Interviewer: The target is a four-helix bundle copper-binding protein from Bacillaceae.

Target sequence: MAIERDKNIIELCISCKDMCADWLEEHNIKSPLQASNDCEKLMLECYDICSYTITALQRETPFAKEICQLCELICESCGNECTSSDSTQTQKCADLCYEVAESCRIRLF

Starting binder sequence: NITYEDVYYAGKELIDALKRGASEEELERLGDRLIYAIRHAVKNSDDPSELRRRGRGLREELAEVMARYRARRAAQ

This is the structural model for those sequences.
């Protein structure tokens, strides 16, 4: 039961991680020192948390609830910081981050 | 648009169940159905911004209802 639900969160996190990676590459951001504004910093955080959440849920971590809560927080914050951008690519990333955050929020138990 | 309709229907079902105090088993099942719908809508959409725009009202209501549900559980 939890594995089937987590499968969909895992797939959303994979999509989000890949879009964040593409965004970071387009903006030449490879490390935290290269991120100069909050959207860039949170895009990197979102990439990292999605990457971690994928492997943690695949392992059936006993901390799934807490990890999803953190993933929700980071992805929502990334969406909030990046959603006002004029860039279509950045807006699409922000919207996918919001979908990951929503799915993590829905994981009540 | 079939994928949006699936998200909307699943979301309204979860909202209604939260409001009427459904069992944890039912809430888990409905939540899983909504997450499934979201994942497929994202997978099938070539415009995530439009998907979010169409669902803004539903998402706002769900966030409010879930926050109230979590507050009630914490008080118990």
């Amino acid at each position: 039961m939890a594995i089937e639900r987590d499968k969909n969160i895992i797939e959303l996190c994979i999509s989000c991680k890949d879009m964040c990676a593409d965004w970071l590459e387009e903006h030449n951001i490879k490390s935290p020192l290269q991120a100069s504004n909050d959207c860039e910093k949170l895009m990197l955080e979102c990439y990292d948390i999605c990457s971690y959440t994928i492997t943690a849920l695949q392992r059936e971590t006993p901390f799934a609830k807490e990890i999803c809560q953190l993933c929700e927080l980071i992805c929502e914050s990334c969406g909030n910081e990046c959603t006002s951008s004029d860039s279509t690519q950045t807006q699409k990333c922000a919207d996918l981050c919001y979908e990951v955050a929503e799915s993590c929020r829905i994981r009540l138990f | 648009n079939i994928t949006y309709e699936d998200v909307y229907y699943a979301g309204k079902e979860l909202i209604d169940a939260l409001k009427r105090g459904a069992s944890e088993e039912e809430l888990e099942r409905l939540g899983d159905r909504l997450i499934y719908a979201i994942r497929h809508a994202v997978k099938n959409s070539d415009d995530p911004s439009e998907l979010r725009r169409r669902g803004r009202g539903l998402r706002e209501e769900l966030a409010e209802v879930m926050a109230r549900y979590r507050a009630r559980r914490a008080a118990q």

Designer: All structures and binding effects here are computed rather than measured, and may be mistaken.

Interviewer: Binder L18, in helix 1, grazes target L108, and L62, in helix 3, rests on target I106. Can I order L18→Q/L62→H without worrying about losing binding?

Designer: No, predicted binding drops sharply, and no reliable complex emerges. Both substitutions put polar groups beside greasy target residues, which may be the cost.

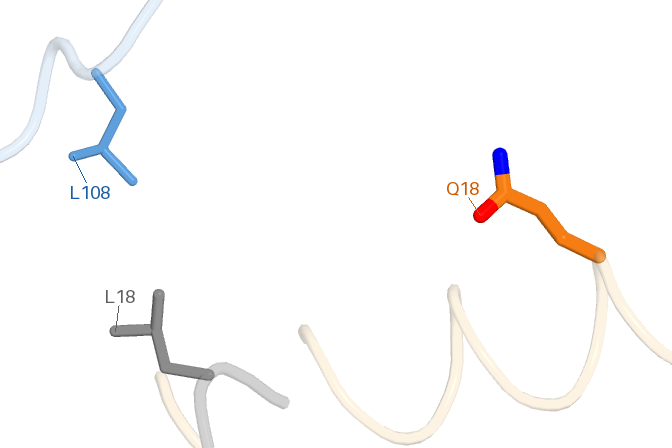
L18→Q near target L108, with the old side chain gray, the new one orange and target residues blue. Each close-up shows one of several predicted models, with close polar atoms joined by dashes; only those that persist from model to model count as bonds in the text.

Interviewer: In helix 3, S49 hydrogen-bonds to target D95, while R70 bonds to the backbone of target R105 and touches target L108. Tighter or looser after S49→E/R70→L?

Designer: Much looser, the prediction says, with no dependable placement. Glutamate could repel target D95, and leucine's side chain cannot hydrogen-bond.

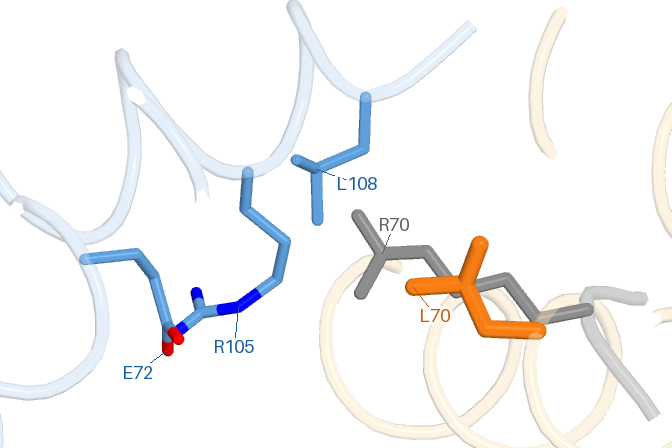
R70→L with target R105 and L108.

Interviewer: I35, in helix 2, nestles among target N8, I9, S103 and I106, and R59, in helix 3, pairs with target E99. Would you expect I35→M/R59→E to bind less well than the best design so far?

Designer: Yes, far weaker binding is predicted, and the binder's position becomes uncertain. The charge reversal probably turns attraction into repulsion, though methionine may also fit poorly.

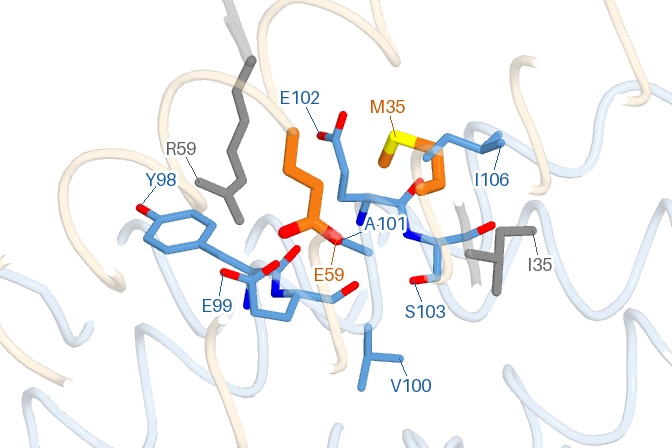
I35→M/R59→E with target E99, S103 and I106.

Interviewer: In helix 2, E28 forms a salt bridge with target R5, while R39 hydrogen-bonds to target N8 and lies against target E11 and L12. Does E28→W/R39→Y enhance predicted affinity, reduce it or leave it alone?

Designer: It reduces predicted affinity. W28 touches target R5 and F109, and Y39 keeps target E11 and L12. The added rings apparently cannot make up for the lost polar bonds.

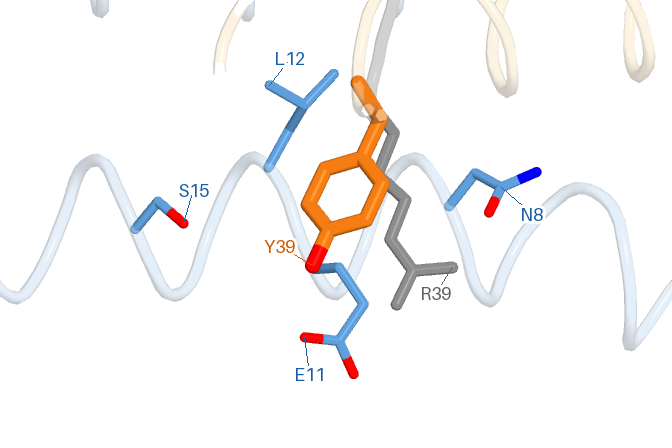
R39→Y with target N8, E11 and L12.

Interviewer: G31, in helix 2, only brushes target I106, and R39 spans target N8, E11 and L12. Is G31→K/R39→V favourable or unfavourable?

Designer: Favourable in the prediction, so both carry forward. Despite the like charge of nearby target R5, K31 lies along target I106, R107 and F109, hydrogen-bonding to the backbone of the last two. V39 keeps the packing, and binder K43 now pairs with target E11. Lysine plausibly anchors the target's tail, although the substitutions share the credit.

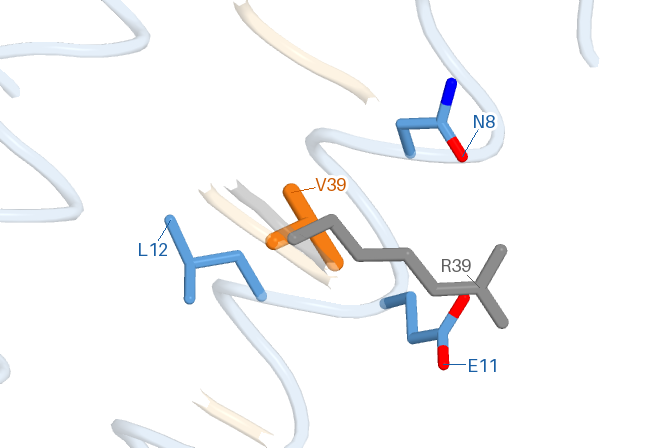
R39→V with target N8, E11 and L12.

Interviewer: K31 now holds that tail, and S49 bonds to target D95. Can I order K31→S/S49→R without risking binding?

Designer: No, binding is predicted to drop. R49 gains a salt bridge to target D95 and contacts with target T83 and Q91, but S31 reaches only target I106. Losing the backbone bonds seems to outweigh those gains.

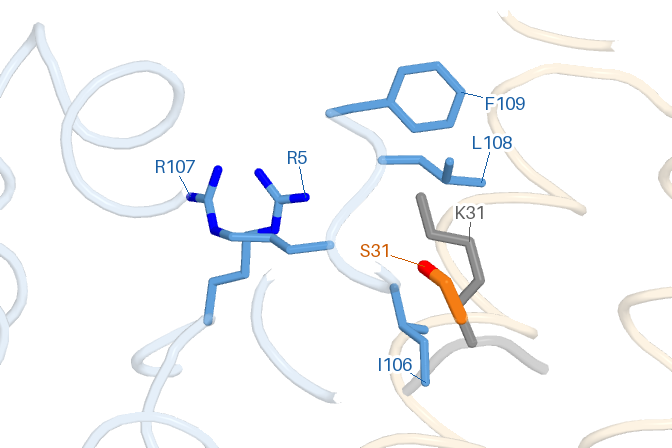
K31→S with target I106, R107 and F109.

Interviewer: Like K31, M66 in helix 3 touches target F109. Tighter or looser after K31→Y/M66→V?

Designer: Far looser as modelled, without a convincing bound arrangement. Tyrosine lacks lysine's flexible reach and charged tip, and valine is shorter than methionine, so both may loosen the hold on the tail.

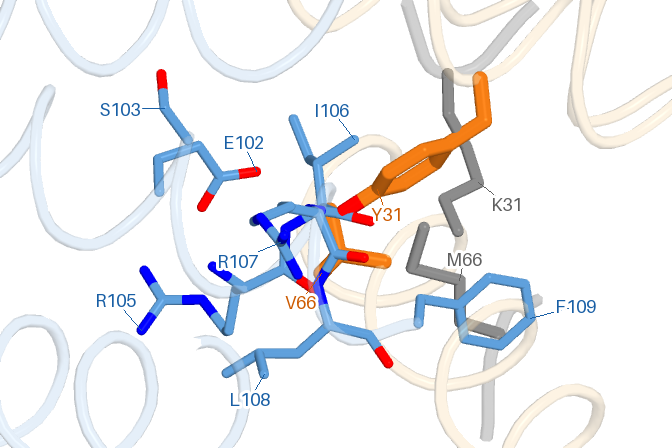
K31→Y/M66→V with target I106, R107 and F109.

Interviewer: In helix 3, A63 has no lasting target contact, and R70 leans on target F109. Is weaker binding predicted for A63→Y/R70→K?

Designer: No, better binding is predicted, and this candidate becomes the best design so far. Y63 meets target E102 and R105, K70 keeps target F109, and binder R52 gains a salt bridge to target E102. The ring probably covers surface that alanine cannot reach, though its effect is not isolated.

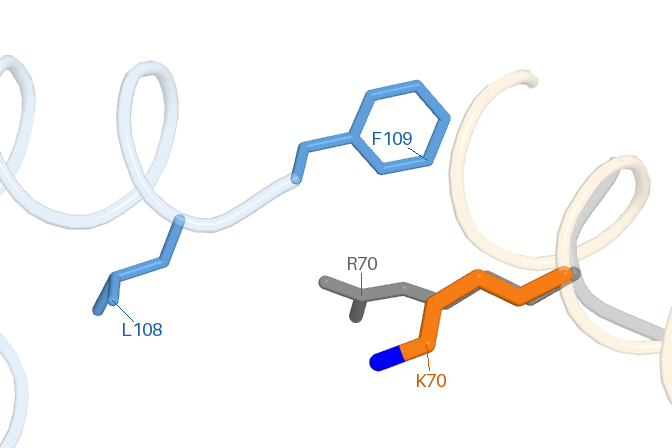
R70→K with target L108 and F109.

Interviewer: E28 pairs with target R5, and I35 now touches target R5, I9, I106 and R107. How would you categorise E28→R/I35→V?

Designer: As strongly affinity-reducing in the prediction. R28 finds no stable partner, V35 touches only target N8 and I106, and binder K31 lets go of target R107. Reversed charge and thinner packing could both contribute.

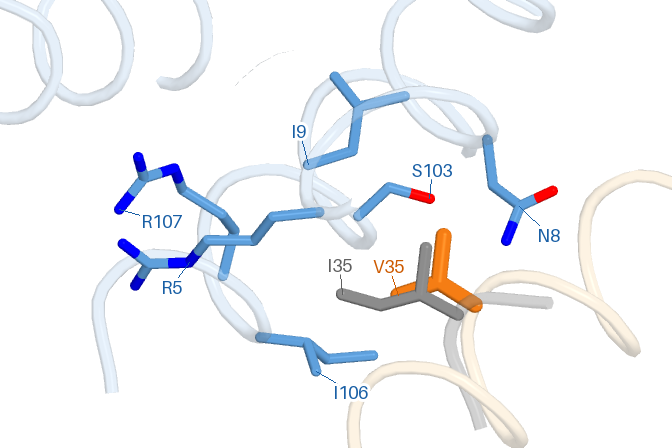
I35→V with target N8, I9, I106 and R107.

Interviewer: In helix 2, R29 makes no persistent target contact, while I38 sits against target E102. Is R29→L/I38→Y favourable?

Designer: It is predicted to be very unfavourable. L29 stays off the target, Y38 meets target E99 and I106, and binder R52 loses its packing on target E99. The larger ring may crowd that region.

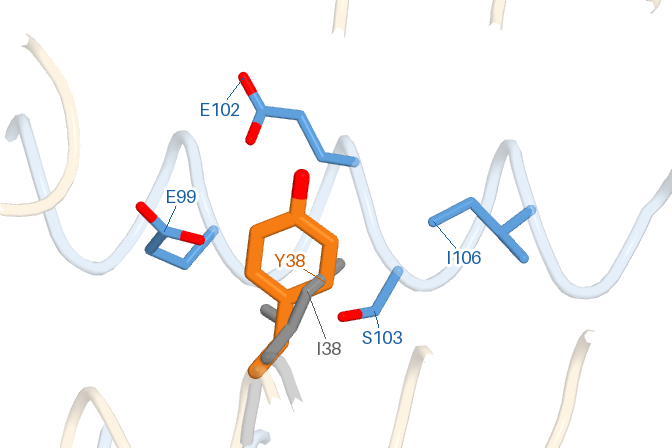
I38→Y with target E99, E102 and I106.

Interviewer: Y36, in helix 2, touches target N8. R52, in helix 3, lies over target D95 and Y98 and pairs with target E99 and E102. Is Y36→I/R52→E safe to order?

Designer: No, computed binding falls steeply, with no trustworthy complex. A glutamate facing three acidic residues is the likeliest cause, although the Y36 ring goes too.

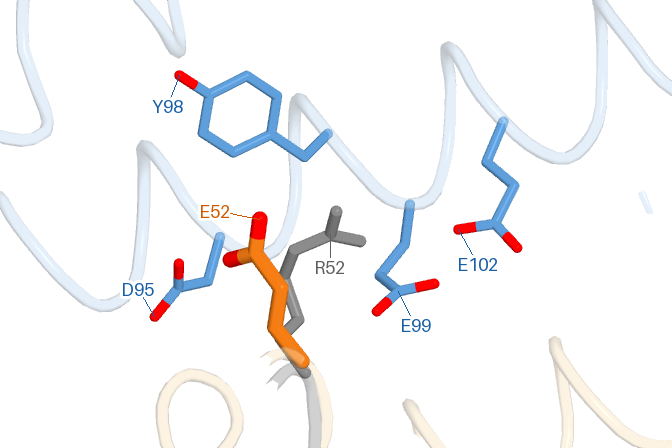
R52→E with target D95, Y98, E99 and E102.

Interviewer: Y63 covers target E102 and R105, and M66 touches target F109. Tighter or looser with Y63→D/M66→T?

Designer: Looser, by prediction. T66 still reaches target F109, but D63 gives up the ring's packing and brings negative charge near target E102, which binder R52 no longer pairs with. That suggests an acid is poorly suited here.

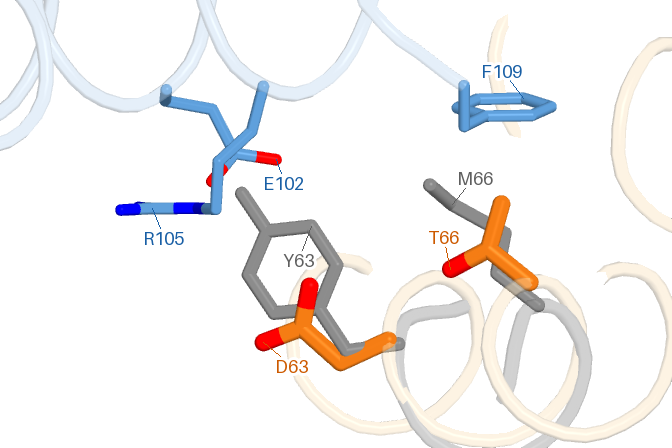
Y63→D/M66→T with target E102, R105 and F109.

Interviewer: E28 has its salt bridge to target R5, and Y69, in helix 3, rests on target F109. Would you expect E28→I/Y69→E to bind less well?

Designer: Yes, weaker binding is predicted. I28 loses contact, and although E69 still touches target F109, binder K31 releases both that residue and target R107. The missing salt bridge and the disturbed tail may each matter.

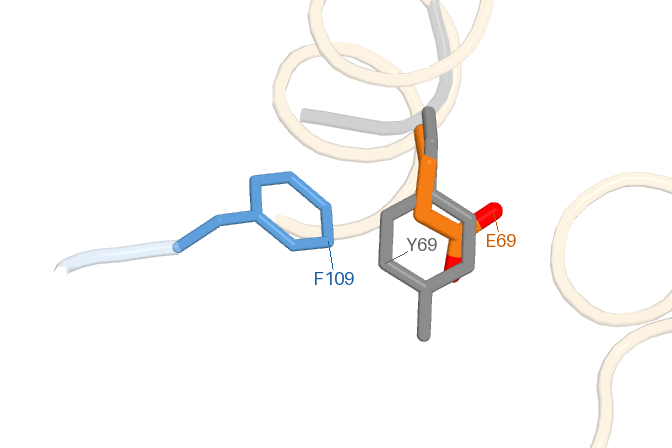
Y69→E with target F109.

Interviewer: R29 has no regular target partner, and V39 touches target N8 and L12. What category does R29→P/V39→L fall into?

Designer: Affinity-neutral as predicted, so neither is kept. P29 stays off the target, and L39 adds contact with target E11. Leucine seems to do valine's job. Proline usually strains a helix, and the contacts don't explain why it is tolerated.

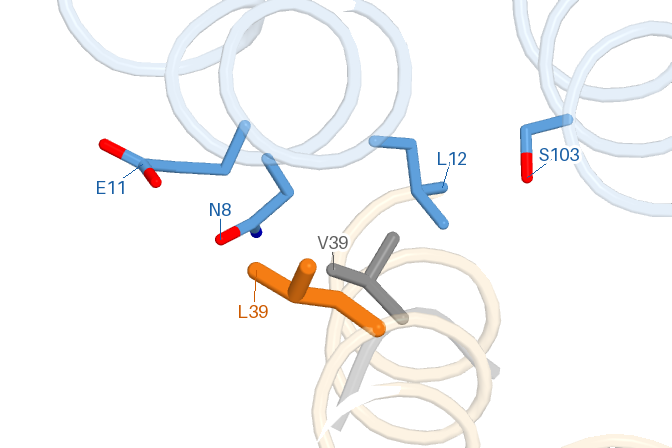
V39→L with target N8, E11 and L12.

Interviewer: With V39 on target N8 and L12, and Y63 on target E102 and R105, is V39→H/Y63→E favourable or unfavourable?

Designer: Strongly unfavourable in the model, which cannot place the binder reliably. An acid again approaches target E102, and histidine may suit target L12 less than an aliphatic side chain does.

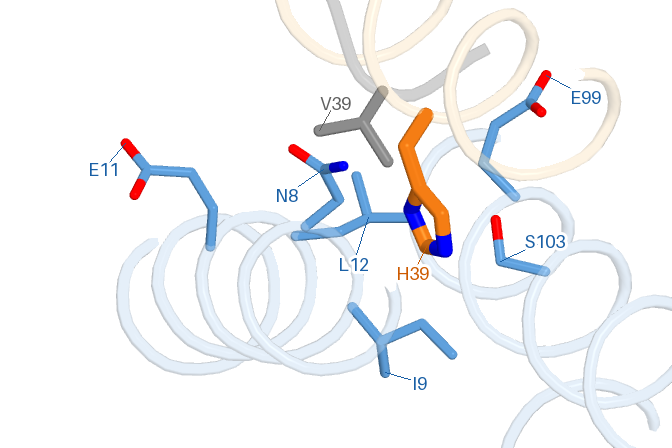
V39→H with target N8, E11 and L12.

Interviewer: In helix 3, P48 skims target K92 and D95, and G55 makes no consistent contact. Can I order P48→L/G55→R without losing binding?

Designer: Yes, predicted binding improves, making this the best design so far. L48 settles against target D95 and L96, and R55 forms salt bridges with target E99 and E102. Added packing and complementary charge could both help, as could replacing glycine within a helix.

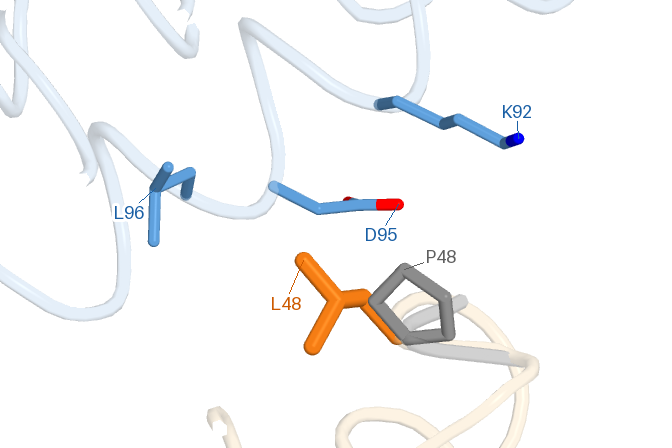
P48→L with target K92, D95 and L96.

Interviewer: L48 now lies on target D95 and L96, and M66 on target F109. Tighter or looser after L48→E/M66→Q?

Designer: Predicted to be much looser. E48 loses contact, perhaps repelled by target D95. Q66 keeps target F109, but binder K31 and I35 both lose target R107.

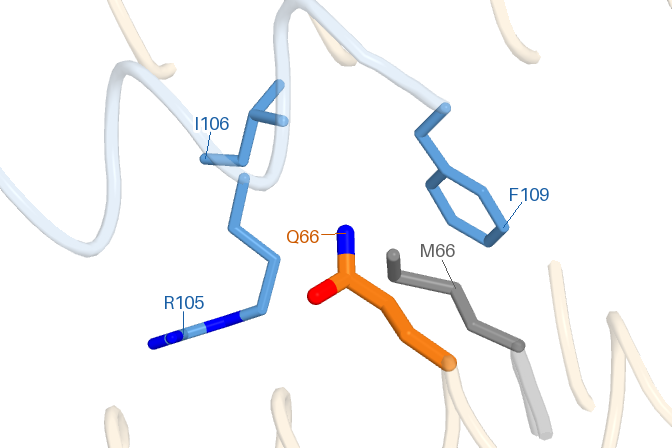
M66→Q with target R105, I106 and F109.

Interviewer: I35 fits against target I9, I106 and R107, while M66 meets target F109. Is weaker binding predicted for I35→L/M66→R?

Designer: Yes, the prediction is for far weaker binding. L35 trades target R107 for target S103. R66 still touches target F109, but binder L18 loses it, and K31 no longer packs on target R107. Isoleucine's shape may matter, as may methionine's nonpolar character.

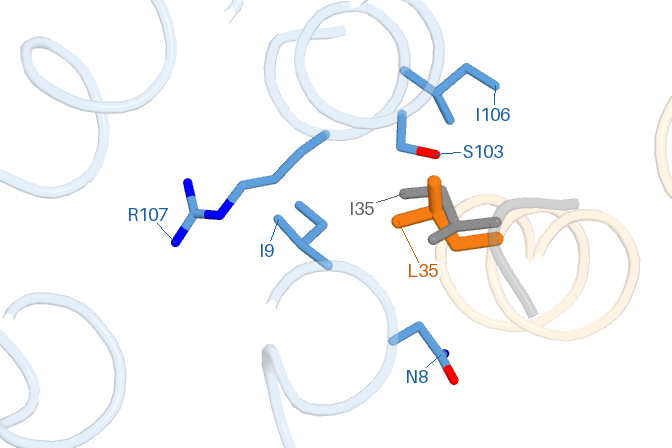
I35→L with target I9, S103, I106 and R107.

Interviewer: Which design comes out best overall?

Designer: The one carrying G31→K/R39→V/P48→L/G55→R/A63→Y/R70→K, predicted to bind far better than the start, with a confidently modelled interface.

Its sequence: NITYEDVYYAGKELIDALKRGASEEELERLKDRLIYAIVHAVKNSDDLSELRRRRRGLREELYEVMARYKARRAAQ

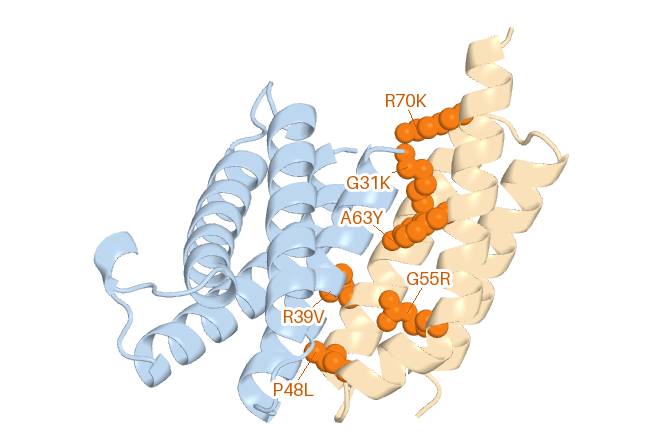
The final complex, with the target pale blue, the binder pale orange and side chains that differ from the start as orange spheres.

Interviewer: What does this target want from a binder?

Designer: The predictions favour positive charge at binder positions 52 and 55, facing target E99 and E102, with arginine kept at 59. At the target's tail they favour lysine at 31 for backbone hydrogen bonds, while binder L18, M66, Y69 and K70 surround target F109. Binder E28 and K43 complement target R5 and E11.

For packing, they favour isoleucine at 35 and 38, valine or leucine at 39, leucine at 48 and 62, and tyrosine at 63. They disfavour acids at 48, 49, 52, 59 and 63, rings at 31, 38 and 39, and replacing E28, I35 or M66. Because the substitutions all come in pairs, each single-position preference remains an inference.